# Designing a minibinder against an archaeal putative nucleotidyltransferase

The target was a putative nucleotidyltransferase from Archaea.

Target sequence: MDRKAVLKLLEELKAEMKESLGDKLVGLLLFGSYSRGDYSASSDVDLVILAEGVLSRAERDLIDDLIAERSLRHDVVISAIVYPSKTFQEYSTPFLLSVKEDGIAI

Starting minibinder sequence: SPAFQALVRKAKRRIIRAVRRGLSREELKDAIKEDLRALEELAGEDPENSAILRQVFRLFRRAARRSQ

The predicted pose of the binder on its target:
Amino acid sequence: MDRKAVLKLLEELKAEMKESLGDKLVGLLLFGSYSRGDYSASSDVDLVILAEGVLSRAERDLIDDLIAERSLRHDVVISAIVYPSKTFQEYSTPFLLSVKEDGIAI
Amino acid sequence: SPAFQALVRKAKRRIIRAVRRGLSREELKDAIKEDLRALEELAGEDPENSAILRQVFRLFRRAARRSQ
């Protein structure tokens, strides 16, 4: 997928997550090759989902279903990690630093 | 861990590719059973790895519904 198509897909995915999670959805960040612009045809779509507090099992399952549906529809691996927003703000592991440096808010 | 993340990406790719190739439900199960076993082993009891593994299971289940 090209980058413009990925951004459109993520806007739609964010809207669907917002419908189900409401204020628990703090943000959606694109990172990795699509955010840097050095993606290829086989590149994964890498996401961080920022949540307020802890999501229930049902809420996590809903997110995973939305991601799975889009992955199959668009023939693309979507790799998403749910982080508490507070943890993302307070911690600076090498992974979190790369997301903060390269990430694009959707 | 890097090994866990690499296997997660590999498993997801294999599931998506299997659907594109039109594999049956049984062929899909056979294609990924070793990946799933290895993922469970690498995930251990880590809650975050378990959550990521559930993503893989959800993708598999949705893919299986599309297969015969």

All structures and binding effects described here were computed rather than measured, so they may be mistaken.

## The first helix and the target's D75 loop

The first mutant changed P to R at position 2 and was superior to the starting design by the score. Neither residue, at the beginning of the binder's first helix, made steady contact with the target, so the contacts did not explain the gain. Added positive charge may have suited the largely acidic site. This mutant became the running best.

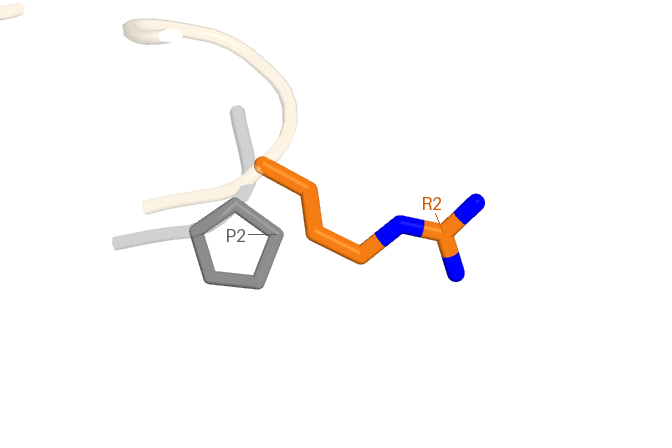
P to R at binder position 2, with the old side chain in gray and the new one in orange; target residues, blue in the close-ups, are too distant to be drawn here. Throughout, dashed lines are the polar contacts of just the one model drawn; a bond that most other predictions lack is treated as absent in the text.

Changing R to K at position 20, also in helix 1, was predicted to be tolerated. Lysine, like arginine, lay against the target's loop residue D75 and formed a salt bridge with it, suggesting that either positive group could serve. The running best kept R20.

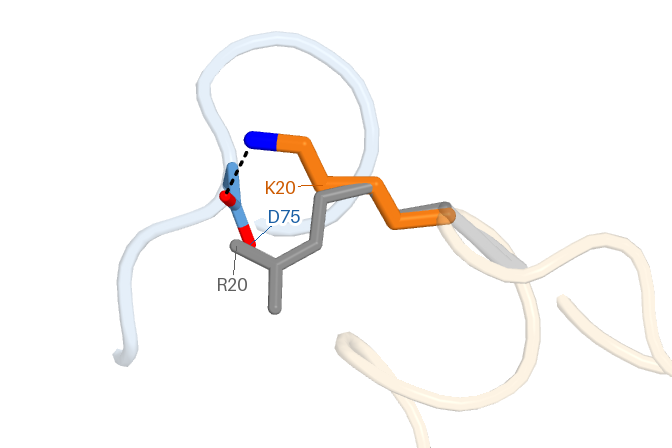
R to K at binder position 20, beside target D75.

The next mutant combined I to V at position 16, E to R at position 41 and R to A at position 58, and was predicted to be advantageous. I16 had touched the target's S71, D75 and V77, whereas the smaller valine touched D75 and V76. Position 41, in helix 2, had no steady target contact either way. In helix 3, alanine gave up R58's salt bridges to target D61 and D65 and its hydrogen bond to the D61 backbone, retaining only contact with D64. Binder K12 also lost a hydrogen bond to the backbone of target I78, and binder Q55 lost contact with target D64.

These losses did not account for a gain, and no single edit could be credited. All three were carried into the running best.

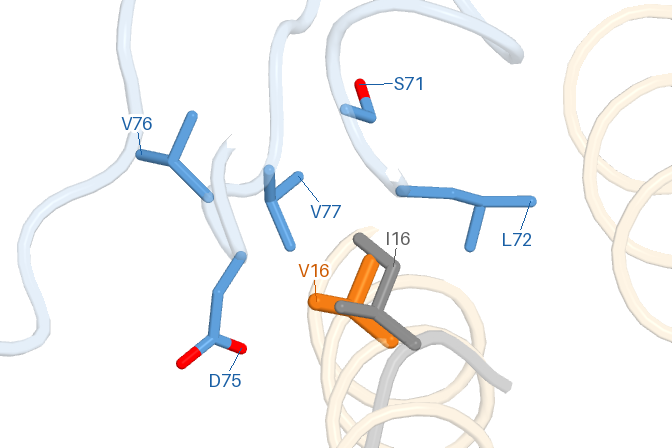
I to V at binder position 16, with target S71, L72, D75, V76 and V77.

## The target's helix and neighbouring strand

Together, V to F at position 19, R to Y at position 54 and L to I at position 59 made a mutant far inferior to the running best by the score. F19 still met target L72, and I59 still met target A68 and L72. Tyrosine removed a close approach of like charges between binder R54 and target R57, but made no steady contact of its own. Binder R66 lost touch with L72. The bulkier ring or the β-branched isoleucine may have fitted poorly around L72, although the edits could not be separated. None was kept.

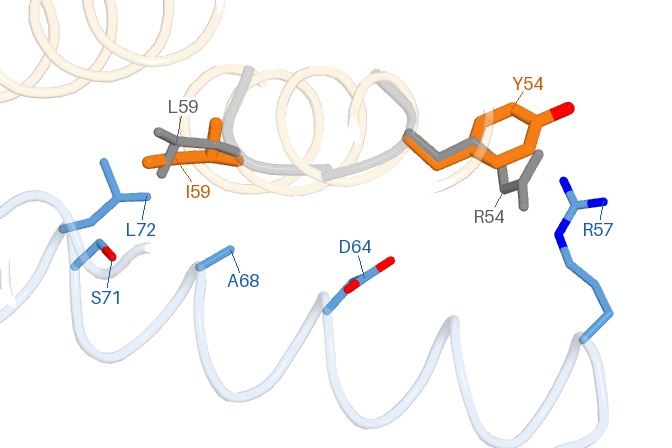
L to I at binder position 59 and R to Y at position 54, with target R57, D64, A68, S71 and L72.

A mutant with K to Q at position 12, R to M at position 20 and Q to M at position 55 was predicted to be severely damaging. It could not be placed reliably on the target, so its contacts were unknown. In the running best, K12 had rested against target V77, R20 had paired with D75, and Q55 had hydrogen-bonded to the backbone of A80 in a target strand. Removing two positive charges and a polar anchor at once may have been too much, and the mutant was discarded.

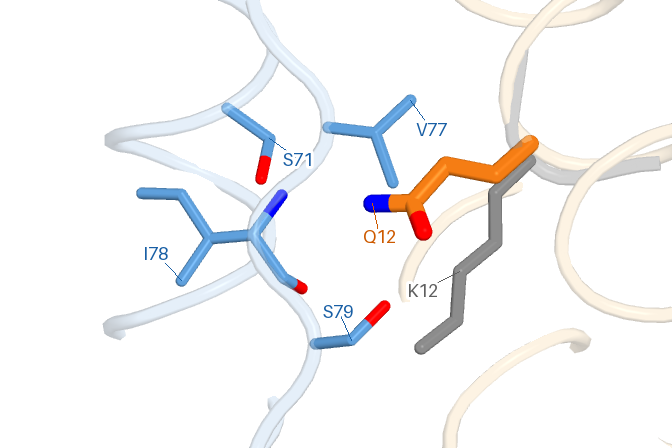
K to Q at binder position 12, with the mutant laid onto the earlier design's pose beside target S71, V77, I78 and S79.

The combination of K to M at position 12, R to G at position 54 and F to L at position 57 left the score about level. Methionine preserved the contact with target V77. Glycine removed the like-charge approach to target R57 and only grazed D64, while binder position 57 stayed out of steady contact.

Elsewhere, binder Q5 gained a hydrogen bond to target S79, binder R9 came against that serine, and binder R66 hydrogen-bonded to the backbone of target L72. Salt bridges were lost from R9 to target D46 and from binder R62 and R66 to target E69. Gains and losses may have cancelled, and the running best stood.

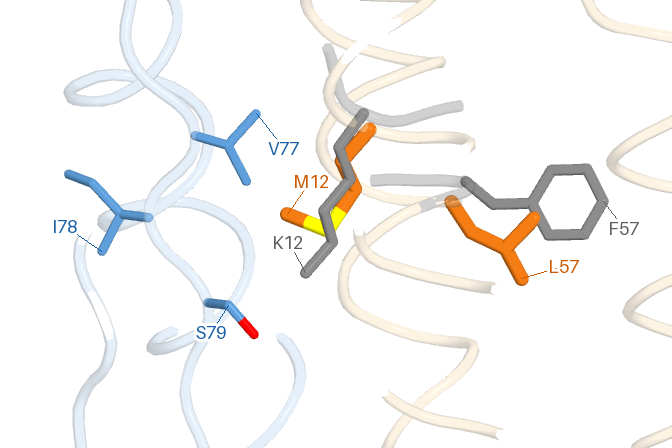
K to M at binder position 12 and F to L at position 57, with target V77, I78 and S79.

On its own, Q to L at position 55 was predicted to be highly damaging, and no dependable binding arrangement emerged. Leucine is close to glutamine in size but lacks the amide that had bonded to the backbone of target A80. That bond may have helped fix helix 3 in place, since a backbone group covered without a partner is costly. Q55 was retained.

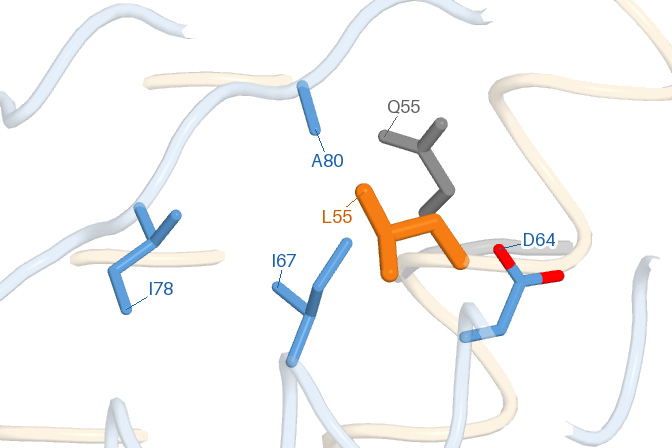
Q to L at binder position 55, with target D64, I67, I78 and A80.

Tested alone, K to M at position 12 was inferior by the score. Methionine again touched target V77, and the salt bridges from binder R62 and R66 to target E69 again disappeared. Lysine's charge may have contributed something that its hydrocarbon stem could not. The comparison also suggested that the edits at positions 54 and 57 had offset this cost in the earlier triple mutant. The running best kept K12.

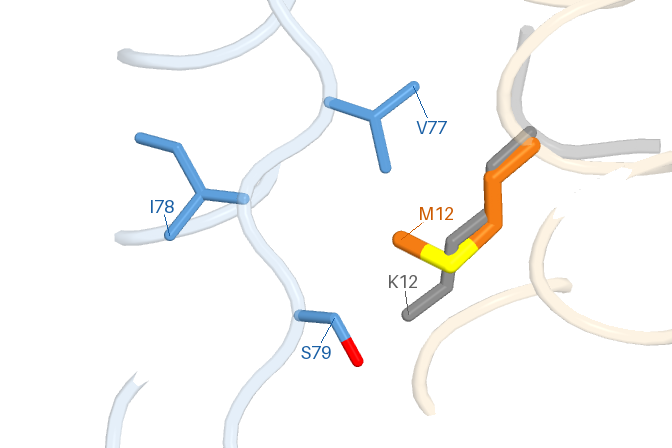
K to M at binder position 12, beside target V77, I78 and S79.

## The third helix and the flanking charged residues

Replacing E with V at position 48 made little difference to the score. Neither side chain made steady contact with the target from this part of helix 3, and the edit was not adopted. Evidently, making the binder more positive did not always improve the prediction.

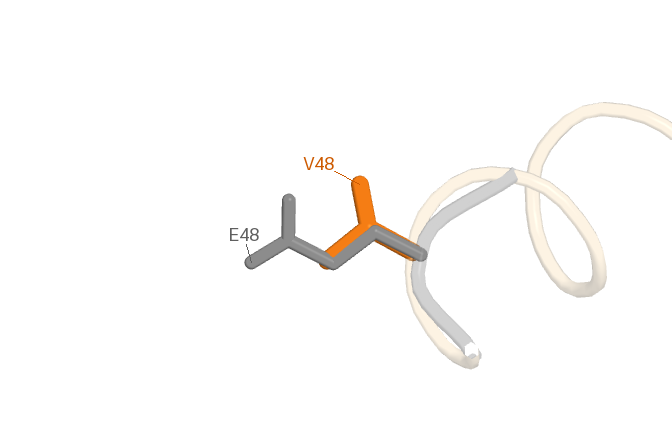
E to V at binder position 48, with no target residue near enough to be drawn.

The mutant carrying K to R at position 12, A to S at position 58 and R to Q at position 66 was predicted to be damaging. R12 kept the contact with target V77 and added a hydrogen bond to S79, while S58 touched target D64 as alanine had. Glutamine lost R66's salt bridge to target E69 and only brushed L72. The bridges from binder R9 to target D46 and binder R62 to E69 also went, as did contact between binder R54 and target R57. One new hydrogen bond apparently could not repay these losses, and the edits were dropped.

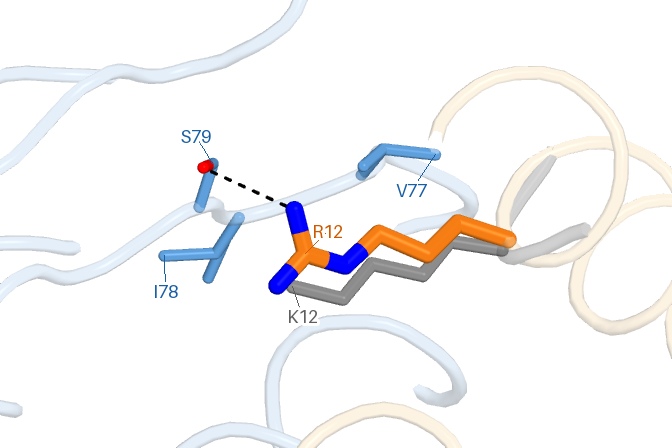
K to R at binder position 12, beside target V77, I78 and S79.

Three conservative edits, R to K at position 9, R to K at position 20 and L to V at position 59, proved far inferior by the score. R9 had bridged both target D44 and D46; lysine bridged only D46 and touched S79. K20 still paired with target D75, and V59 still reached A68 and L72. Binder K12 regained its bond to the backbone of target I78, but binder R62 and R66 lost their bridges to E69.

Because K20 alone had been tolerated in an earlier background, positions 9 and 59 were the likelier sources of harm. Valine, like isoleucine in the earlier mutant, is β-branched and less favorable in a helix than leucine. The running best was unchanged.

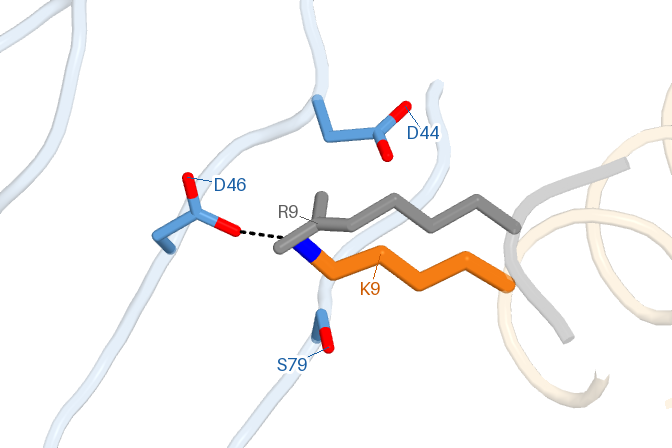
R to K at binder position 9, with target D44, D46 and S79.

Changing R to T at position 20, R to H at position 61 and R to L at position 66 was predicted to be strongly damaging. Threonine exchanged the salt bridge to target D75 for a hydrogen bond. Leucine kept contact with target L72 but could not pair with E69, and binder position 61 had no steady contact before or after. Binder R13 shifted from target V77 to S42, and binder R62 lost its bridge to E69. Stripping three arginines plausibly weakened the attraction to an acidic surface. None of the edits was kept.

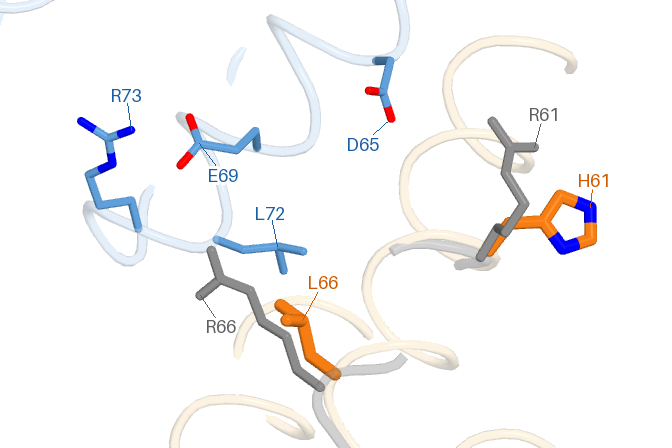
R to L at binder position 66 and R to H at position 61, with target D65, E69, L72 and R73.

## The surface around A68 and its polar border

An edit of L to F at position 59 was predicted to be tolerated. The ring stayed against target A68 and touched S71 in place of L72. Binder V16 picked up contact with L72, while binder A63 lost it and binder R62 lost its bridge to target E69. The site seemed able to rearrange around a larger hydrophobic group without net benefit, so L59 remained.

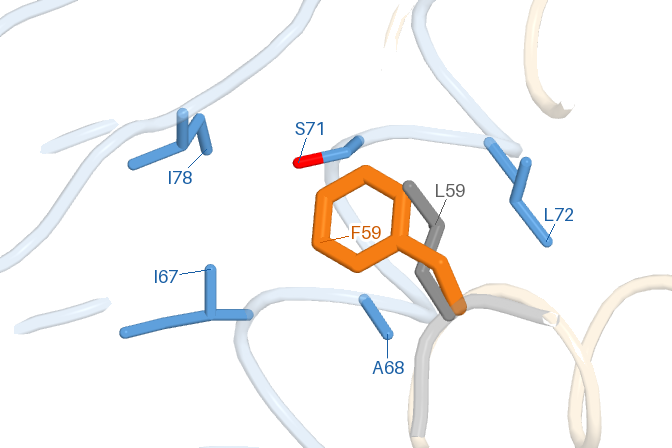
L to F at binder position 59, with target I67, A68, S71, L72 and I78.

With Q to D at position 55, the mutant was markedly inferior by the score. The shorter aspartate lost the hydrogen bond to the backbone of target A80 and placed a negative charge near target D64. Binder K12 bonded to the backbone of target I78, and binder R62 lost its bridge to E69. Leucine, aspartate and the methionine tried in combination all lacked glutamine's amide, which supported a specific role for that group. Q55 stayed.

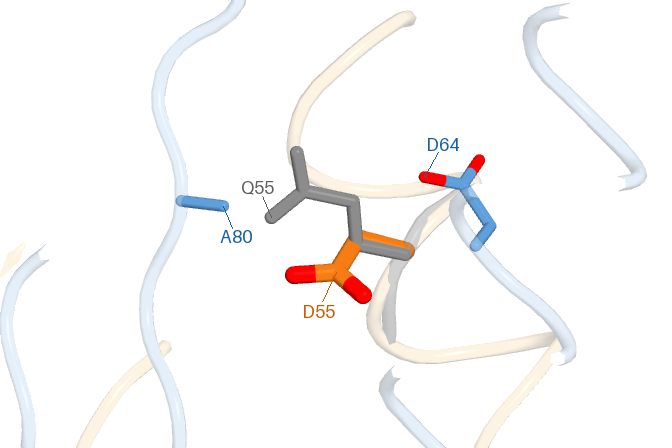
Q to D at binder position 55, with target D64 and A80.

By contrast, R to A at position 62 was predicted to be advantageous. Arginine had lain across target A68, E69 and L72 and formed a salt bridge with E69. Alanine made only faint contact with all three, and binder A63 lost touch with L72. The contacts alone did not explain the gain; alanine may have favored the helix or relieved crowding among nearby arginines. The result also made the loss of this bridge an unlikely explanation for earlier setbacks. This mutant became the running best.

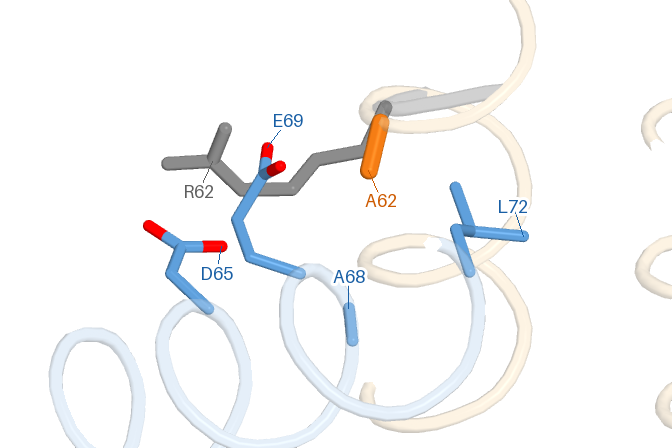
R to A at binder position 62, with target D65, A68, E69 and L72.

## The first helix against the target's loops

The score was essentially unchanged by R to L at position 9. Leucine rested against target D44 but gave up the salt bridges to both D44 and D46. These bridges therefore seemed dispensable in this background, perhaps because exposed ion pairs gain little over contact with water. The running best kept R9.

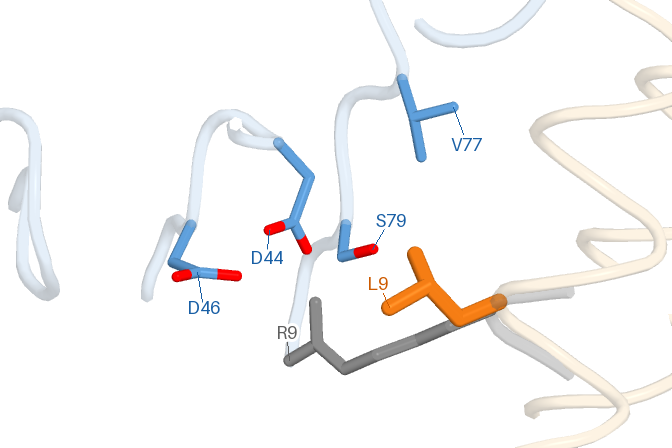
R to L at binder position 9, with target D44, D46, V77 and S79.

Changing V to S at position 16 was predicted to be very damaging. Valine had sat against target D75, whereas serine only skimmed D75 and L72. Binder V19 lost contact with L72, and binder R9 lost its bridge to target D46. Binder R54 left target R57 and approached the similarly charged R60, while binder K12 regained its bond to the backbone of target I78. A small polar residue probably could not seat helix 1 as valine or isoleucine had, and V16 was retained.

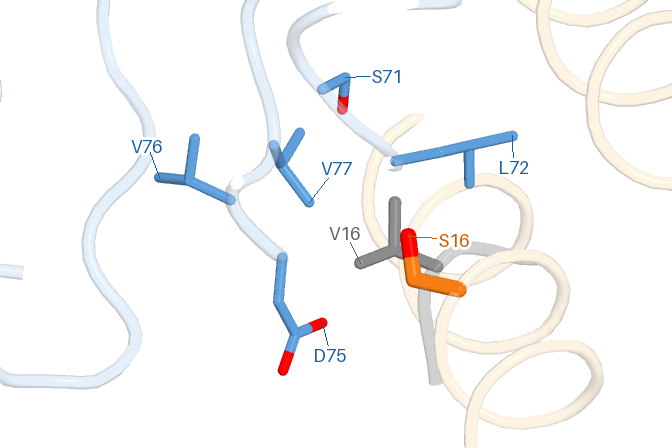
V to S at binder position 16, with target S71, L72, D75, V76 and V77.

## What the target wants from a binder

The best design overall was the mutant that introduced A62. It also carried R2, V16, R41 and A58, was far superior to the starting design by the score, and had a confidently predicted interface.

Final minibinder sequence: SRAFQALVRKAKRRIVRAVRRGLSREELKDAIKEDLRALERLAGEDPENSAILRQVFALFRAAARRSQ

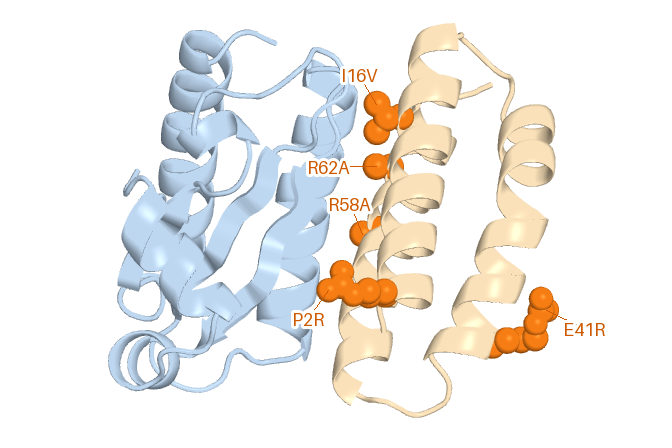
The whole final complex, with the target in pale blue, the binder in pale orange and the side chains that differ from the start as orange spheres.

The predictions favored a binder that engaged the target through helices 1 and 3. The clearest preferences were glutamine at position 55, bonded to the backbone of target A80, and a hydrophobic residue such as valine at position 16, against the D75 loop. Binder V19 and L59 covered target L72, with L59 also meeting A68. Phenylalanine was tolerated at position 59, whereas isoleucine and valine appeared only in much poorer combinations.

Around these contacts, the predictions favored positive side chains: lysine at position 12 beside target V77 and S79, and arginine or lysine at position 20 opposite D75. In the final model, binder R13 paired with target D44, binder R61 with D65, and binder R65 and R66 with E69, though none of these was tested alone. Not every salt bridge mattered, since position 9 accepted leucine and position 62 preferred alanine. Alanine also served at position 58.

The predictions argued against hydrophobic or acidic replacements for Q55, a small polar residue at position 16, methionine alone at position 12, and the removal of several positive charges facing the target at once.